Our target is a Bacteroidota protein containing an AbrB/MazE/SpoVT family DNA-binding domain. The site we are looking at spans several strands, their neighboring loops and a short helix, and it mixes arginines with acidic and hydrophobic side chains.

Here is the target sequence: MKIRISGNSVRLRLSQSEVLHFVSQGLVSDECHFGNEKLTYQIAQYNGNEIVASLTGQTISVQVPENLAAHWDTDTRVGFDGRMANGLFILIEKDFQCLKPRPNEDESDLFPNPQAECGDHD

We start from this helical minibinder of 83 residues: MTAEEMIQRIANIVKAGGFDDEEEFKNSIGIYGYELAKRFGLNVKEVMREVEKILKKYNIEEHRRVGEELLRRMRRILRRANQ

Modelled complex:
């Protein structure tokens, strides 16, 4: 799972297997190790109405309403976004393959780019 | 969510920036344009043509302008579709 923080914004990108796990199990978690310390970042389903994020100790938690997360693994939605009262922008997206494949990146578990077949027969 | 609300949402995401590079920027704009067209029954070829025009004229540093152009052009397509 990729995390990006830029100013007052948090962005998460999930591969196909991560989106499937998130929808089916309700939680995807990942870690970055700094010697004896670790940063945990996670996305979870919850019984609420809004997308929210928090930092508790060394854990960044993003919470997505259950009804919003439902069927995301099989539908065409790119993702979800929210903004907290403190101005924090939260963006959660499927991680898509580039139209021009990057030779140094493994994109095999990323979502197929829907633009690749635009207008073609399938 | 309405098509107008989705157009505004996409424009806001683009204006917020935070893209890694030019390729990610172009891919993201195209992916959001495709989602909009498919979800609300807009003409995919027309939507993607307008996206291409924007991306030929503006780059990642101009992401706020790209967001405004998306908003304006997608609203025009939506108005035509509702006639």
């Amino acid at each position: 799972m990729k995390i990006r923080i830029s100013g007052n914004s948090v962005r998460l990108r999930l591969s196909q297997s991560e989106v499937l796990h998130f929808v089916s199990q309700g939680l995807v978690s990942d870690e970055c190790h700094f010697g004896n310390e670790k940063l945990t970042y996670q996305i979870a389903q919850y019984n609420g109405n809004e997308i929210v994020a928090s930092l508790t100790g060394q854990t960044i938690s993003v919470q997505v309403p259950e009804n919003l997360a439902a069927h995301w693994d099989t539908d065409t939605r790119v993702g979800f976004d929210g903004r907290m009262a403190n101005g924090l922008f939260i963006l959660i997206e499927k991680d898509f393959q580039c139209l021009k494949p990057r030779p140094n990146e493994d994109e095999s578990d990323l979502f197929p780019n829907p633009q690749a077949e635009c207008g073609d027969h399938d | 969510m309405t098509a107008e609300e989705m157009i505004q949402r996409i424009a806001n995401i683009v204006k917020a920036g935070g893209f890694d590079d030019e390729e990610e920027f172009k891919n993201s704009i195209g992916i959001y344009g495709y989602e909009l067209a498919k979800r609300f029954g807009l003409n995919v070829k027309e939507v993607m043509r307008e996206v291409e025009k924007i991306l030929k004229k503006y780059n990642i540093e101009e992401h706020r302008r790209v967001g405004e152009e998306l908003l304006r052009r997608m609203r025009r397509i939506l108005r035509r579709a509702n006639q």

All the structures and binding effects I describe are computed, and none is measured at the bench.

## Mutant 1: E24Y+G30N

Against the target, E24Y+G30N shows essentially no change in predicted affinity. Binder Tyr24 trades salt bridges with target Arg4 and Arg13 for a hydrogen bond to Arg13, while Asn30 adds one to target Gln115. Gains and losses may cancel, and the start remains our working design.

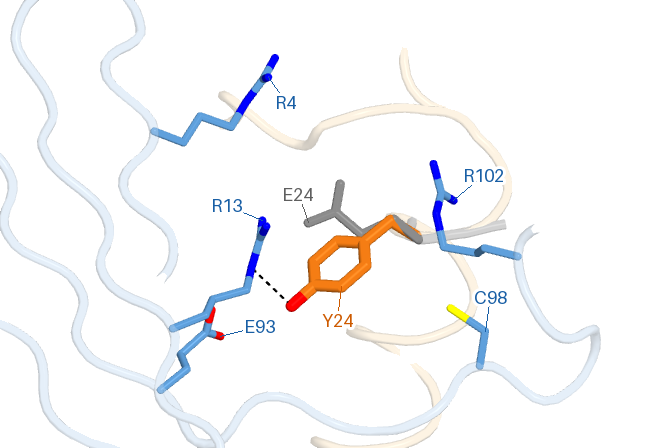
E24Y near target Arg4 and Arg13, with the old side chain gray, the new one orange and target residues blue. Throughout, dashed lines are the polar contacts of just the one model drawn; some don't hold up in repeat predictions, and the text doesn't count them.

## Mutant 2: F19I

The F19I mutant is predicted to bind about as well as the working design. In the binder's loop, Phe19 only grazes target Arg4 and Arg11. Isoleucine settles against Arg11, but binder Asp20 loses its salt bridge to Arg4. We keep phenylalanine.

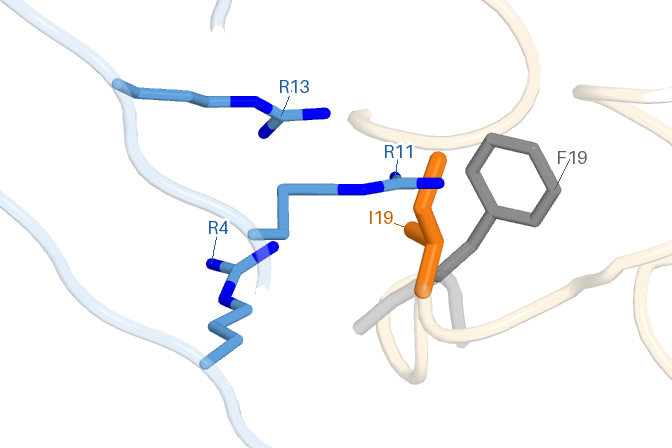
F19I beside target Arg4, Arg11 and Arg13.

## Mutant 3: K45L

The computed effect of K45L on binding is neutral. Neither side chain at this spot on the binder's third helix makes a lasting target contact, which probably explains the indifference. Lysine stays.

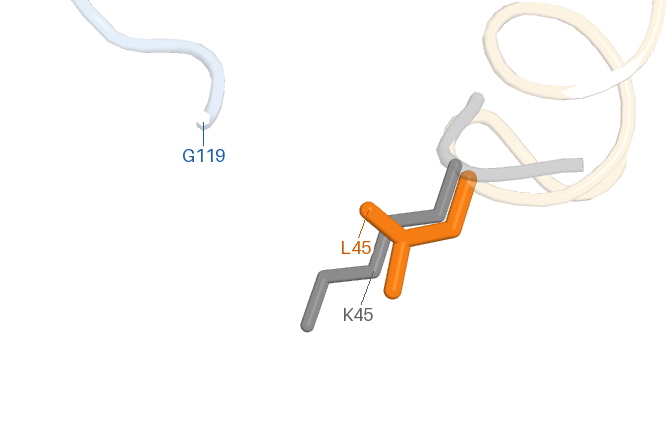
K45L with target Gly119.

## Mutant 4: Y34W

In this model, Y34W appears to leave binding no better or worse. Binder Tyr34, on the second helix, rests on target Pro114. The larger tryptophan also reaches target Thr76, to no apparent benefit, so we leave it behind.

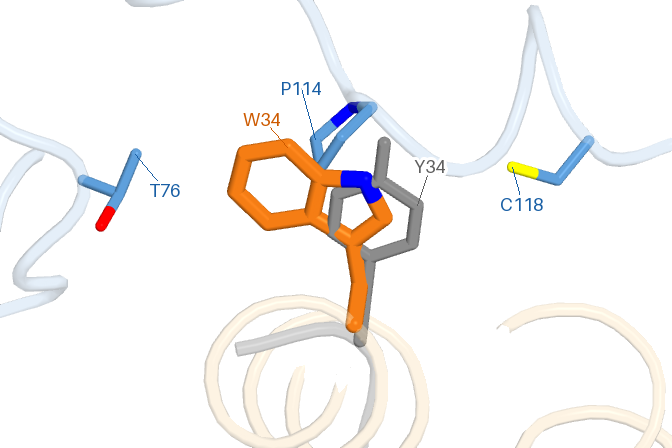
Y34W among target Thr76, Pro114 and Cys118.

## Mutant 5: I13M+D20E

With I13M+D20E, the predicted interaction is severely undermined. On the binder's first helix, Met13 still touches target Leu91. Binder Glu20 keeps the salt bridge to target Arg4 and adds one to Arg102, but approaches the like-charged Glu105. Hydrogen bonds to the target backbone at Val78 and Gly79 disappear. This mutant alone cannot separate the edits, and we discard it.

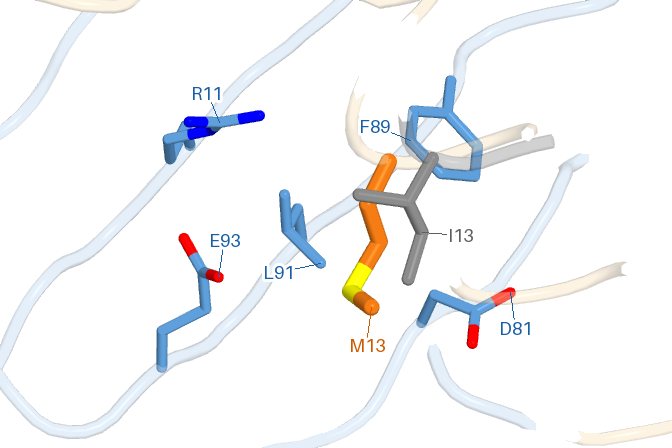
I13M near target Arg11, Phe89 and Leu91.

## Mutant 6: D21L+Y32F

D21L+Y32F shows a large loss in predicted affinity. Leucine removes the charge that pairs binder Asp21 with target Arg102, and phenylalanine removes the hydroxyl that links binder Tyr32 to target Glu93. Either could matter, but the model cannot place this binder reliably, so we have no new contacts to read. We drop both.

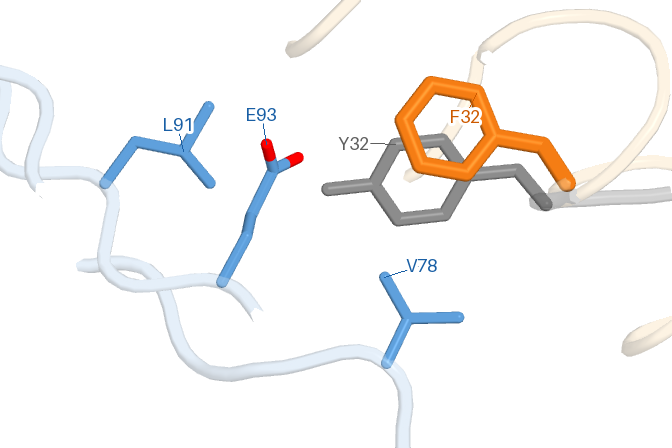
Y32F with target Val78, Leu91 and Glu93.

## Mutant 7: D20E+E61S

The D20E+E61S mutant is predicted to bind better, and it becomes our working design. Binder Glu20 leans on target Arg4 where aspartate forms a salt bridge, and binder Ser28 gains a hydrogen bond to target Arg13. Binder position 61 has no stable contact either way.

The contacts don't settle which edit helps. Still, D20E is tolerated here, which casts suspicion on I13M in mutant 5.

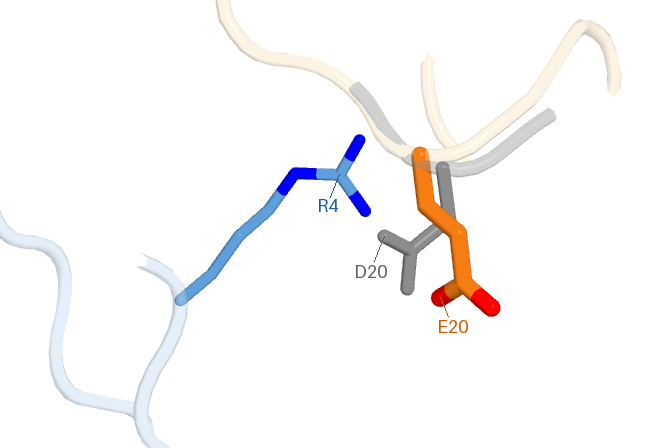
D20E beside target Arg4.

## Mutant 8: Y34H

Judged against the new working design, the modelled effect of Y34H is neutral. Histidine lies against target Pro114 just as tyrosine does, suggesting that various rings can cover this proline. We keep tyrosine.

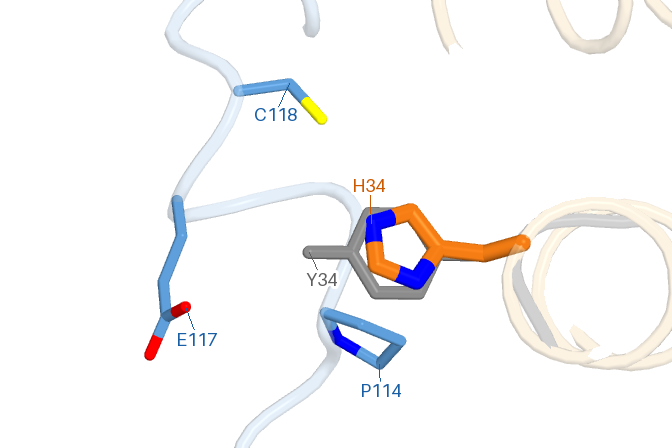
Y34H near target Pro114, Glu117 and Cys118.

## Mutant 9: R9T+N27Q

In this model, R9T+N27Q appears to leave the binder far worse at binding. Arg9, on its first helix, forms a salt bridge with target Asp81 and a hydrogen bond to the Gly79 backbone. The short, uncharged threonine does neither. Binder Gln27 stays on target Cys98 but loses a backbone hydrogen bond to Gln115. Losing arginine is a plausible cause, though not isolated, and neither edit is kept.

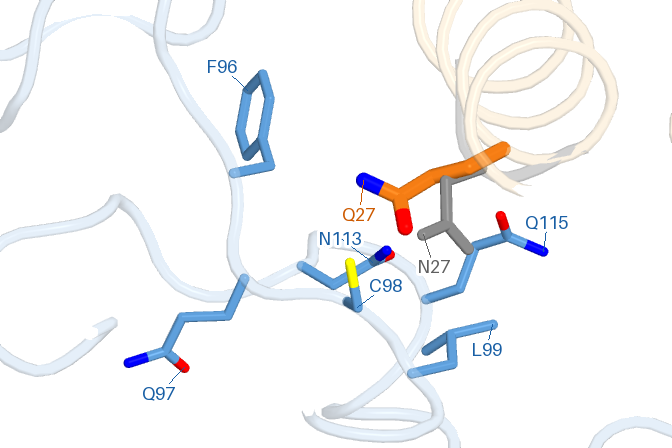
N27Q among target Cys98, Leu99 and Gln115.

## Mutant 10: E24D

With E24D, the predicted interaction is reinforced, and we carry the edit forward. On the binder's second helix, Asp24 keeps the salt bridge to target Arg13 while giving up glutamate's packing against it. This single edit earns the credit, although the contacts don't show why. Perhaps the shorter side chain holds its charge in place with less flexibility to lose.

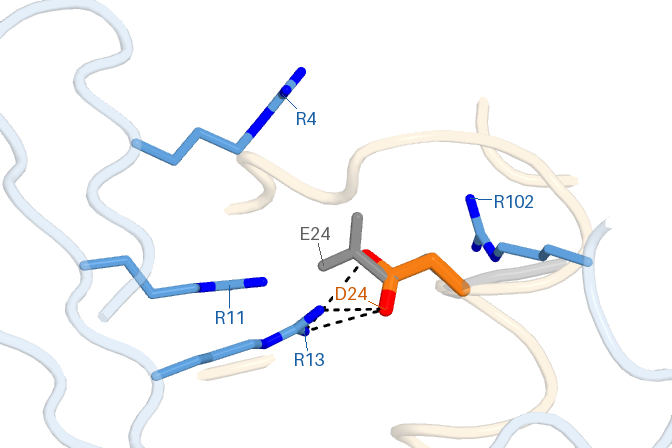
E24D with target Arg4, Arg11, Arg13 and Arg102.

## Mutant 11: R9F+Y32W

R9F+Y32W brings a steep loss in computed affinity. Binder Phe9 lies against target Phe80, Asp81 and Leu91, and binder Trp32 against target Val78, Gly79 and Glu93. But the salt bridge to Asp81 is gone, as are the hydrogen bonds to Gly79 and Glu93. Extra packing seems a poor substitute for those polar links, so we reject the pair.

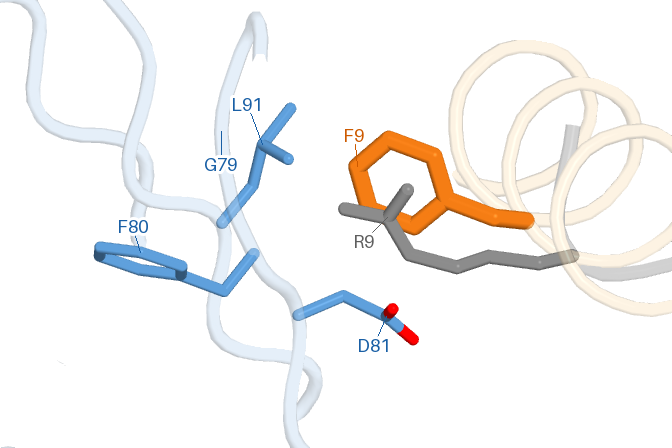
R9F near target Gly79, Phe80, Asp81 and Leu91.

## Mutant 12: A16I+G18L

The A16I+G18L mutant is expected to bind better, and both edits join the working design. Binder Ile16 offers target Phe89 more hydrophobic surface than alanine does. In the binder's loop, Gly18's backbone hydrogen bond to target Arg4 gives way to one from Leu18 to Arg11, and the leucine nestles against target Ser9 and Arg11.

Nearby, binder Glu20 and Asp24 gain salt bridges to target Arg13 and Arg11, respectively. Fuller packing and better charge pairing may both contribute, but we cannot credit either edit alone.

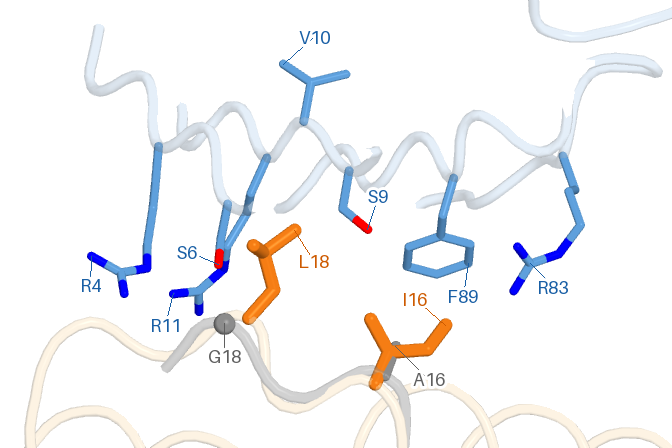
A16I+G18L with target Arg4, Ser9, Arg11 and Phe89.

## Mutant 13: E20D+E52K

The predicted effect of E20D+E52K is neutral. Shortening binder Glu20 preserves its salt bridge to target Arg13 and swaps the one to Arg102 for one to Arg4, plausibly an even trade. Binder Lys52 only brushes target Asp120. The working design stands.

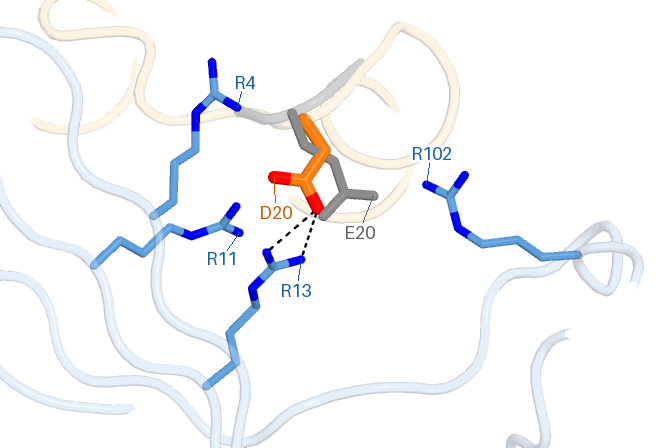
E20D among target Arg4, Arg11, Arg13 and Arg102.

## Mutant 14: E20D+A37R

In this model, E20D+A37R appears to leave binding much weaker. Binder Asp20 pairs with the same arginines as in mutant 13, which points toward A37R. Binder Ala37 has no regular target contact, and arginine scarcely reaches target Cys118, yet binder Arg9 loses its hydrogen bond to target Gly79. The added bulk and charge may disturb the fit indirectly. We keep neither edit.

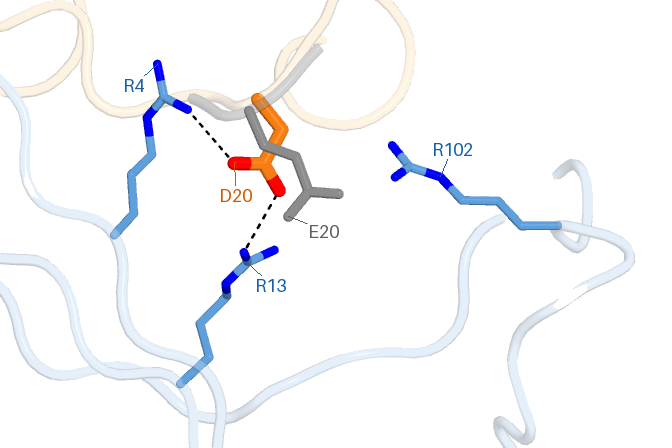
E20D beside target Arg4, Arg13 and Arg102.

## Mutant 15: I31H

With I31H, the modelled interaction is undermined. Binder Ile31, on the second helix, sits among target Val78, Phe96, Asn113 and Pro114. Histidine loses Val78, and binder Asn27 loses its hydrogen bond to the backbone of target Leu99. This largely hydrophobic patch seems to prefer isoleucine to a polar ring, so isoleucine stays.

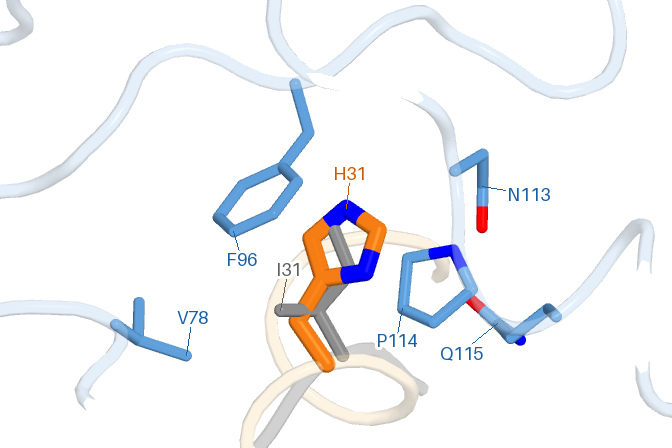
I31H among target Val78, Phe96, Asn113 and Pro114.

## Mutant 16: E52Q

E52Q shows no real change in predicted affinity. On the binder's third helix, neither glutamate nor glutamine holds a contact with the target, so this charge appears to matter little. We leave it as it is.

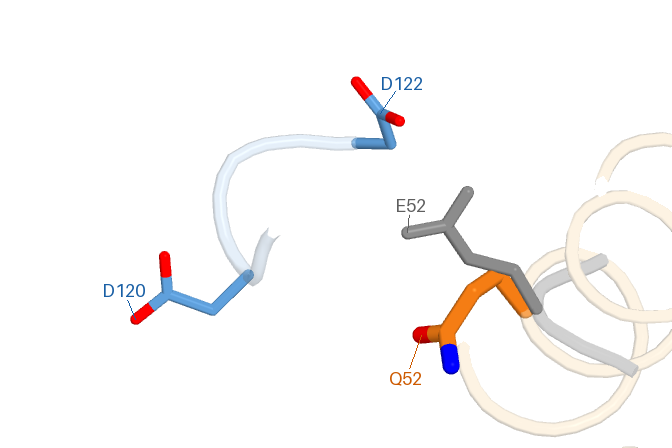
E52Q with target Asp120 and Asp122.

## Mutant 17: R9Y+F19Y

The R9Y+F19Y mutant is predicted to bind far worse. Binder Tyr9 hydrogen-bonds to the target backbone at Gly79 and Phe80 but cannot form a salt bridge with Asp81. Binder Tyr19 keeps its backbone bond to target Arg4, while neighboring Glu20 shifts its contacts. Every replacement of Arg9 accompanies a large loss, suggesting that its charge matters, though each comes with another edit. We set this pair aside.

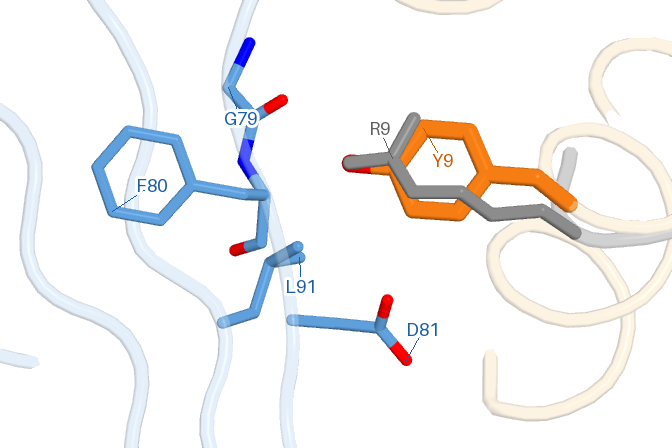
R9Y near target Gly79, Phe80, Asp81 and Leu91.

## Mutant 18: N27V+G30M

The effect of N27V+G30M is a reduction in computed binding. Binder Val27 still touches target Cys98 but lacks asparagine's hydrogen bond to the Leu99 backbone. Binder Met30 fills space against target Leu99 and Gln115, where glycine offers almost nothing. Either the lost bond or the added bulk could be responsible, and we take neither edit forward.

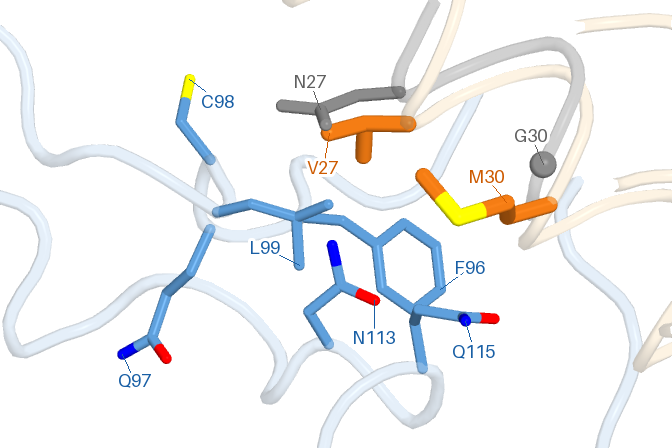
N27V+G30M with target Cys98, Leu99 and Gln115.

## Mutant 19: E20D

In this model, E20D alone appears to leave binding no better or worse. Binder Asp20 again pairs with target Arg4 and Arg13, in place of Arg13 and Arg102. Either acid seems to serve here, which strengthens the case against A37R in mutant 14. Glutamate stays.

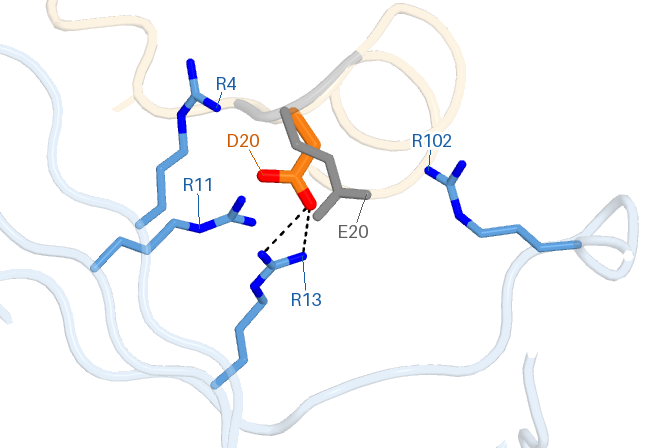
E20D near target Arg4, Arg11, Arg13 and Arg102.

## What this target wants

Our best design carries A16I+G18L+D20E+E24D+E61S. It is predicted to bind far better than the start, with a confidently modelled interface.

Here is its sequence: MTAEEMIQRIANIVKIGLFEDEEDFKNSIGIYGYELAKRFGLNVKEVMREVEKILKKYNISEHRRVGEELLRRMRRILRRANQ

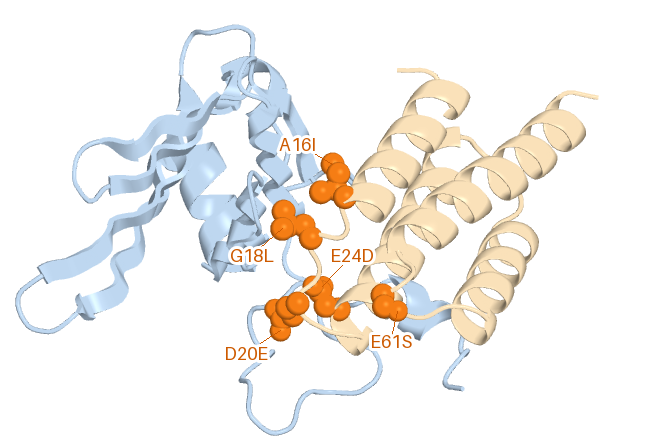
The whole final complex, with the target pale blue, the binder pale orange and side chains that differ from the start as orange spheres.

So what do the predictions favor? First, they favor matched charges. Acids at binder positions 20, 21 and 24 face the target's Arg11, Arg13 and Arg102, with aspartate preferred to glutamate at 24 and either acceptable at 20. Binder Arg9 supplies the opposite pairing, with target Asp81.

Second, they favor aliphatic packing: binder Ile13 on target Leu91, binder Ile31 among target Val78, Phe96 and Pro114, and binder Ile16 and Leu18, as a pair, against target Phe89, Ser9 and Arg11. Around these, they support keeping the hydrogen bonds from binder Asn27 to the target's Leu99 backbone and from binder Tyr32 to target Glu93, although neither position is edited alone.

On the binder, position 34 accepts each ring tried, and positions 45 and 52 tolerate their edits. The predictions argue against histidine at 31 and, by inference from paired edits, against methionine at 13, arginine at 37 and giving up Arg9, even for a ring that touches more of the target.